The surface this nanobody covers is a largely hydrophobic patch, formed by helices and an adjoining loop, on a response regulator transcription factor from Actinomycetota (possibly a single domain of it). All structures and outcomes here are computed predictions, and nothing is measured at the bench.

Target: MERGDSQIDGSSEAMSITILLVEDDPSVRELLKVLLEVEGYDIVEASDGLEGLEKAGALRPDLMIVDLMMPQVDGERVISRLRADPGTQRMPVIVVSGRYEALDRCRDMIGPDNVFAKPFEPVKLLKRVGTLVGQALED

Starting nanobody: EVKLVESGGGLVQPGGSLRLSCAASGSTIRFLIMGWYRQTPGKQRDLVADIFILGYIQYGDSVKGRFTISRDNTKNTVYLQMNSLKPEDTAVYYCYGLLRGALEYWGQGTQVTVSS

This is the structural model for those sequences.
Amino acid sequence: MERGDSQIDGSSEAMSITILLVEDDPSVRELLKVLLEVEGYDIVEASDGLEGLEKAGALRPDLMIVDLMMPQVDGERVISRLRADPGTQRMPVIVVSGRYEALDRCRDMIGPDNVFAKPFEPVKLLKRVGTLVGQALED
Amino acid sequence: EVKLVESGGGLVQPGGSLRLSCAASGSTIRFLIMGWYRQTPGKQRDLVADIFILGYIQYGDSVKGRFTISRDNTKNTVYLQMNSLKPEDTAVYYCYGLLRGALEYWGQGTQVTVSS
């Protein structure tokens, strides 16, 4: 009947990976949330860059995904703010953006494998997320 | 066991229309994303359009406004209505599906040729 204590143990939930998703378009935010949740990640949402920075500092997620389509707070500013704060300076960041000009600058800051142009390929995004959070766990 | 089967490709004049269909056999599988990619010789596959199970849609920039993607979740089928076709739309069009675990499925491709 019972399989043992490990099946009712919450240890796997305590080892959950938390991703902070910063995206102002509710449809894109829901798409990314569902894609990530079906892979087993816990998602914290933010609808703008300021909320994203606040939650990054307060919650210390394992990864931040940020969309640069918000003209008031661009991804360069978000990345710069994270890197300037000792509490978040090593946080992995993925940028998703529809703005070609911003992509090159973000690639220089966080590396080309962490920058995704819209329309994005979901599987490439999912694989990169897995790599970044797996590397973070090993450390 | 899951196969994606395309239909509806062919030869069409510039300005014409085609409708592609792709059905997933294997009956109980629900893809998170279904869509279409296209490839010309010597180039990488490019996204044409995809549609998420909840209705979110992405289009490639070159087809936006001319192509319409839709899906029937009960039939595990995705459709691509291609209007105002141009010679640069000539390519092999591949049906695409994404499942949990980042598992990708590809159709065998169907040729679309827009001859001037």
């Amino acid at each position: 009947m019972e399989r043992g204590d490990s099946q009712i143990d919450g240890s796997s939930e305590a080892m959950s990976i938390t991703i902070l998703l910063v995206e102002d378009d509710p449809s894109v935010r829901e798409l990314l949330k569902v894609l990530l949740e079906v892979e087993g990640y816990d998602i914290v949402e933010a609808s703008d860059g300021l909320e994203g920075l606040e939650k990054a500092g307060a919650l210390r997620p394992d990864l931040m995904i940020v969309d640069l389509m918000m003209p008031q707070v661009d991804g360069e500013r978000v990345i710069s703010r994270l890197r300037a704060d000792p509490g978040t300076q090593r946080m992995p960041v993925i940028v998703v953006s529809g703005r070609y000009e911003a992509l090159d600058r973000c690639r220089d800051m966080i590396g080309p494998d962490n920058v995704f142009a819209k329309p994005f390929e979901p599987v490439k995004l999912l694989k990169r997320v897995g790599t970044l959070v797996g590397q973070a766990l090993e450390d | 066991e899951v196969k994606l089967v395309e239909s509806g490709g062919g030869l069409v004049q510039p300005g014409g229309s085609l409708r592609l269909s792709c059905a997933a056999s294997g009956s109980t599988i629900r893809f998170l994303i279904m869509g279409w990619y296209r490839q010309t010789p010597g180039k990488q596959r490019d996204l044409v359009a995809d549609i998420f199970i909840l209705g979110y849609i992405q289009y490639g920039d070159s087809v936006k406004g001319r192509f319409t993607i839709s899906r029937d979740n009960t039939k595990n089928t995705v459709y691509l209505q291609m209007n105002s076709l141009k010679p640069e739309d000539t390519a092999v069009y591949y049906c695409y599906g994404l499942l949990r675990g980042a598992l990708e499925y590809w159709g065998q491709g169907t040729q679309v040729t827009v001859s001037s």

Numbering is sequential along each chain, with no antibody scheme. Each candidate is made from, and compared with, the working design, meaning the best so far.

## Candidate 1

I33V in CDR1 with A102V in CDR3 is predicted to be very harmful. Binder I33 rests on target P122, while A102 only grazes target E39 and V123. With both valines, the model cannot place the nanobody reliably, and either substitution could be responsible.

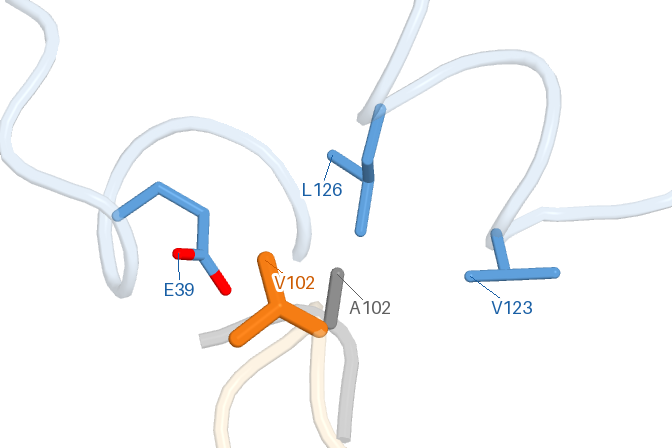
A102V overlaid on the earlier pose near target E39, V123 and L126, with the old side chain gray, the new one orange and target residues blue. Throughout, dashed lines are the polar contacts of just the one model drawn; a bond that most other predictions lack is treated as absent in the text.

## Candidate 2

R100K, A102N and L103R, all in CDR3, are predicted to be harmless but bring no clear gain. Lysine keeps arginine's contact with target V38. N102 hydrogen-bonds to the backbone of target V123 and touches V123 and L126, while binder position 103 makes no lasting contact either way. Despite the added bond, the starting design stays.

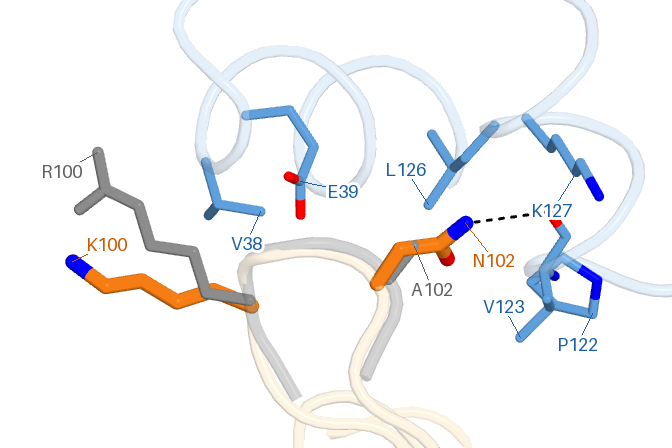
A102N and R100K beside target V38, E39, V123 and L126.

## Candidate 3

R100I alone is expected to reduce affinity sharply. Arginine lies against target V38, so a hydrophobic replacement sounds reasonable, yet no dependable pose emerges. Since lysine is tolerated, the position may need a long, flexible side chain, or a positive charge near target E39.

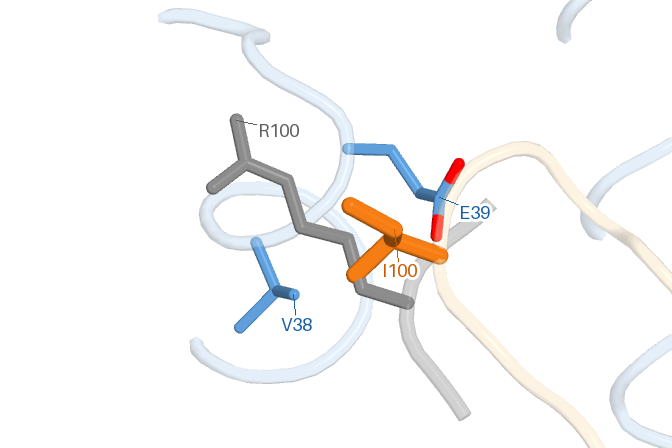
R100I near target V38 and E39.

## Candidate 4

With Q58W in CDR2 and G101R in CDR3, the nanobody is far less likely to bind, by the model. Q58 lies along target P119 and F120 and hydrogen-bonds to the F120 backbone, while G101 bonds through its own backbone to target E39. The pose becomes uncertain, and added bulk could plausibly disrupt either anchor.

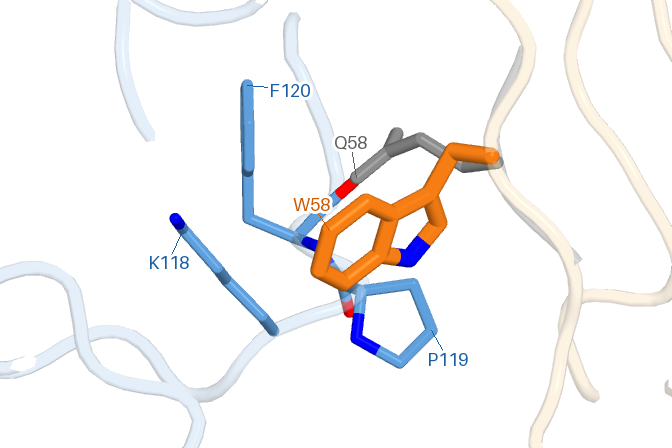
Q58W overlaid on the earlier pose by target K118, P119 and F120.

## Candidate 5

Combining I33V, R100K and A102N is expected to enhance affinity, and this becomes the working design. V33 still meets target P122, and K100 still meets V38. N102 again bonds to the target V123 backbone and touches V123 and L126. Elsewhere, binder L54 gains contact with target E30 and V34. Perhaps the smaller valine lets the binder settle differently, but candidate 2 also differs at position 103, so I33V is not isolated.

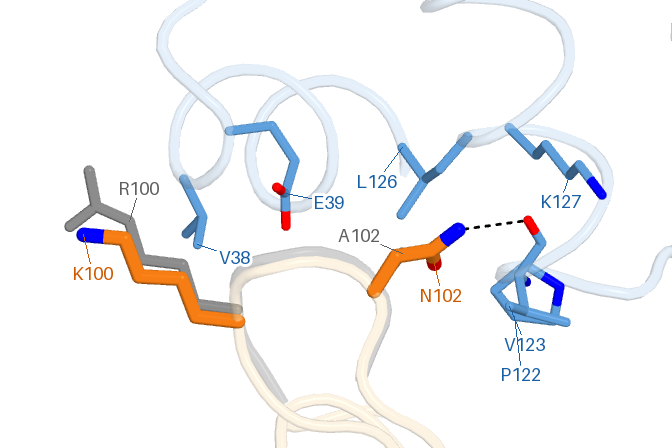
A102N and R100K with target V38, E39, V123 and L126.

## Candidate 6

The single substitution N102V is predicted to do serious harm. Valine cannot make asparagine's side-chain bond to the target V123 backbone, and the model finds no convincing placement. Alanine lacks that bond too and is tolerated, so valine's branching close to the backbone may be the larger problem. That would also fit candidate 1.

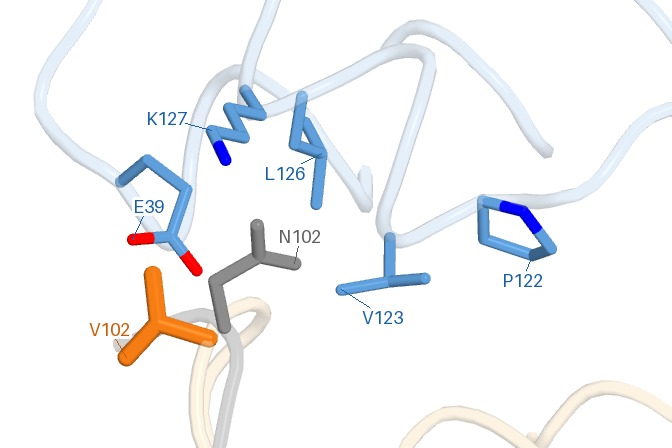
N102V overlaid on the earlier pose near target E39, V123 and L126.

## Candidate 7

F52L and Y56I in CDR2, together with N102W, make binding much less likely in the model. F52 covers target L31, L35 and P122, and Y56 covers V28 and L31. Both rings go just as a large one replaces the hydrogen-bonding N102. No reliable pose remains, and the blame cannot be divided.

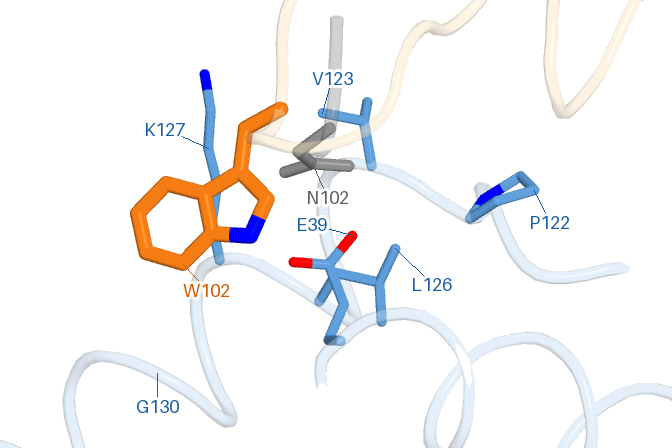
N102W among target E39, V123, L126 and K127.

## Candidate 8

A steep drop in affinity is expected from Y56N with E104N. Asparagine offers little of tyrosine's broad surface to target V28 and L31, and it is shorter than the CDR3 glutamate that leans on target V123. Either loss could explain why the model no longer settles on a complex.

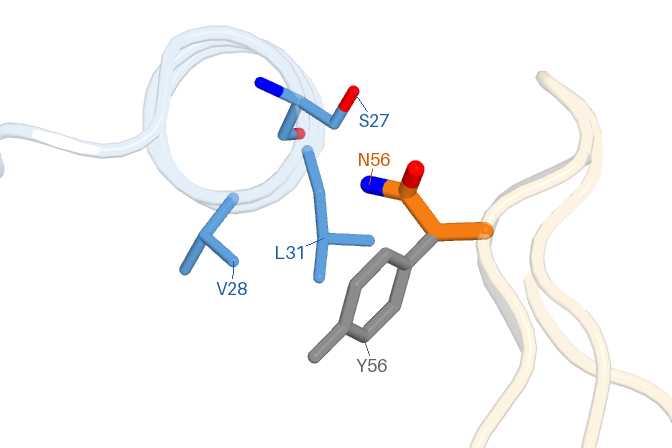
Y56N overlaid on the earlier pose beside target S27, V28 and L31.

## Candidate 9

Y59P, Y96F and K100W are predicted to be strongly harmful as a set. Binder Y59 and Y96 only brush target P119 and V123, respectively, while K100 contacts V38. The pose is now unreliable. Tryptophan may suit position 100 as poorly as isoleucine, though proline could also distort the strand at the end of CDR2.

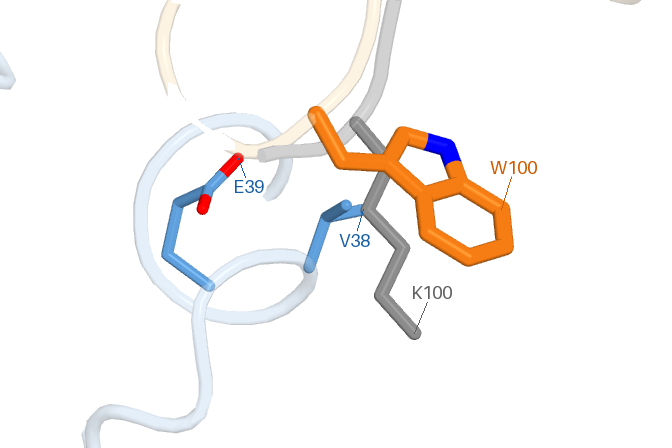
K100W overlaid on the earlier pose near target V38 and E39.

## Candidate 10

By the model, L32F, D50E and F52P leave the nanobody far less likely to bind. Binder L32 fits against target L35 and V38, F52 spans L31, L35 and P122, and D50 just reaches P122. Enlarging one hydrophobic contact while replacing its neighbor with proline probably spoils the fit, but there is no trustworthy pose to check.

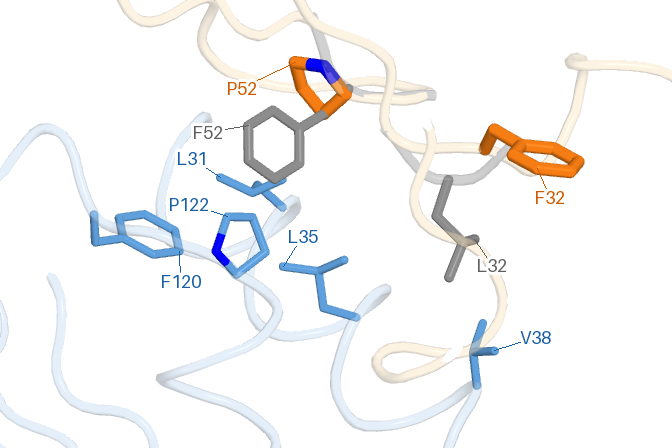
F52P and L32F overlaid on the earlier pose against target L31, L35, V38 and P122.

## Candidate 11

T28N, N102V and E104Q together are expected to weaken binding greatly. Binder T28 has no persistent contact, while N102 and E104 both engage target V123. The variant cannot be placed with confidence. N102V does this on its own, so we learn little about the other two.

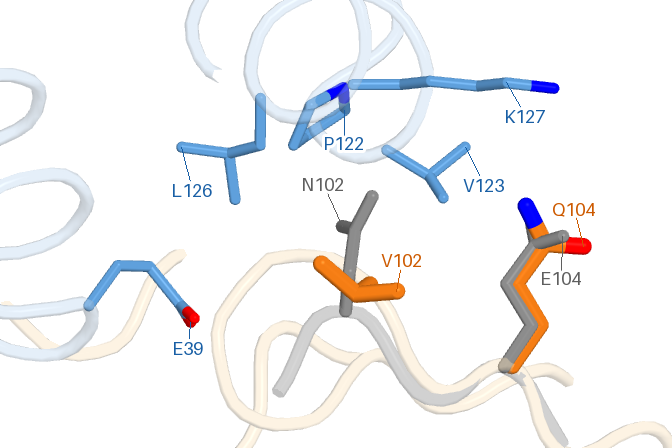
N102V and E104Q overlaid on the earlier pose near target V123, L126 and K127.

## Candidate 12

R30P in CDR1 plus L103R in CDR3 is predicted to be helpful, and both join the working design. Neither position holds a stable target contact before or after, and binder L54 even loses target V34, so contacts do not explain the gain. Proline might stiffen CDR1, but its effect is not separated from arginine's.

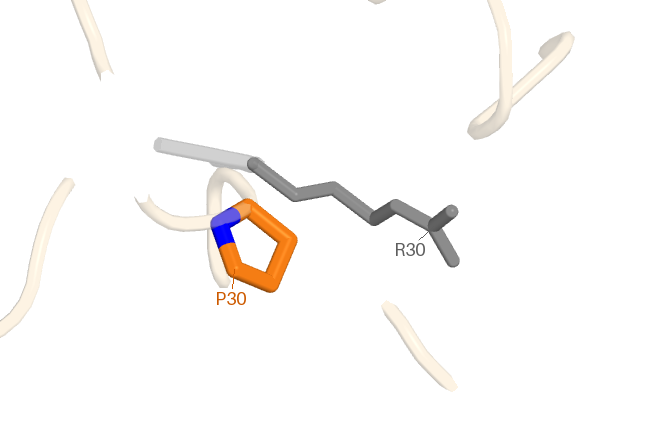
R30P, with no target residue close enough to draw.

## Candidate 13

The CDR2 pair L54I and Y56V is expected to reduce affinity, though less drastically than the earlier setbacks. I54 keeps target E30 and adds V34. V56 keeps target L31 but trades V28 for S27, and binder L32 loses target L35. Valine probably covers this helix less well than tyrosine, although I54 may contribute. Neither is kept.

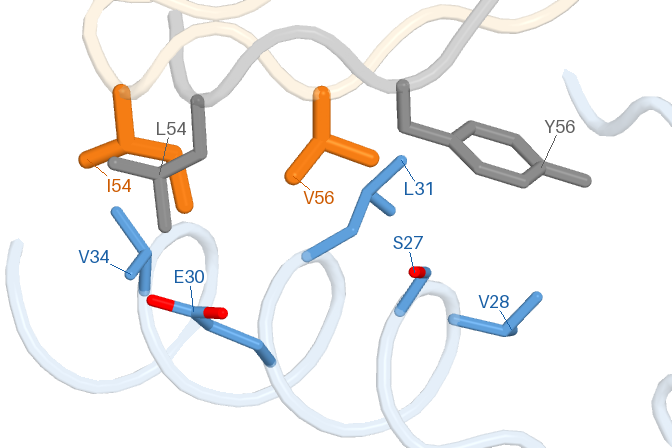
Y56V and L54I along target S27, V28, E30, L31 and V34.

## Candidate 14

G55D in CDR2 makes binding more likely, by the model, and is carried forward. Neither glycine nor aspartate contacts the target consistently. Binder L98 gains target P122, while K100 loses V38 and N102 loses L126. These mixed shifts offer no clear explanation, though aspartate may influence the CDR2 turn.

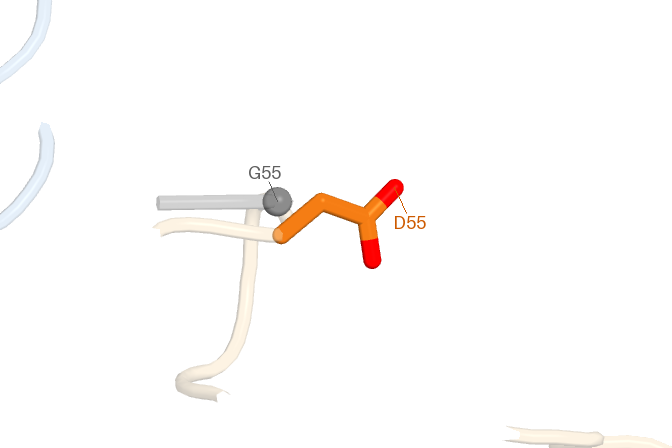
G55D, with no target residue near enough to show.

## Candidate 15

F52A with R103L is predicted to be highly harmful. Phenylalanine reaches target L31, L35, F120 and P122, whereas alanine retains only P122. Other contacts rearrange: binder L32 loses target L35, V33 slides from P122 to V123, L47 moves from P119 to E121, and I53 picks up V34. Position 103 stays out of the interface, so the missing ring is the likelier cause, though it is not tested alone.

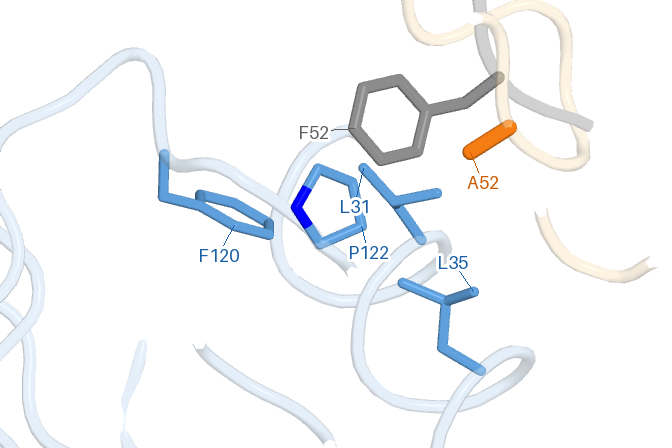
F52A facing target L31, L35, F120 and P122.

## What the target wants

The best design is candidate 14, carrying R30P, I33V, G55D, R100K, A102N and L103R. It has a confidently modelled interface and is predicted to bind far better than the start.

Final nanobody: EVKLVESGGGLVQPGGSLRLSCAASGSTIPFLVMGWYRQTPGKQRDLVADIFILDYIQYGDSVKGRFTISRDNTKNTVYLQMNSLKPEDTAVYYCYGLLKGNREYWGQGTQVTVSS

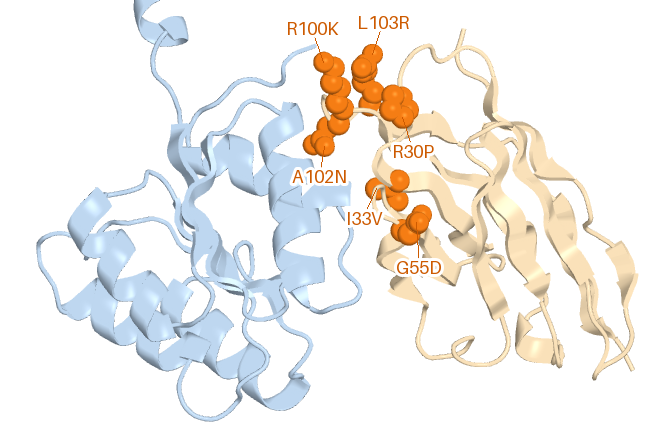
The final complex, with the target pale blue, the binder pale orange and side chains that differ from the start as orange spheres.

The predictions favor hydrophobic cover across the target's helices. Binder F52 bridges target L31, L35, F120 and P122, and Y56 covers V28 and L31. Every candidate that removes either ring fares worse, although always alongside other substitutions. Aliphatic binder residues fill in around them: L32 on target L35 and V38, V33 on P122, L47 on P119, L54 on E30, L31 and V34, and L98 on P122 and V123.

Hydrogen bonds involving backbone atoms complete the modelled fit: binder Q58 to target F120, G101 to E39, and N102 to V123, which binder E104 also touches. The predictions favor lysine or arginine at binder position 100, asparagine at 102, and aspartate over glycine at 55. They argue most directly against isoleucine at 100 and valine at 102, and more tentatively against added bulk at 58, 101 and 102 or smaller side chains at 52 and 56.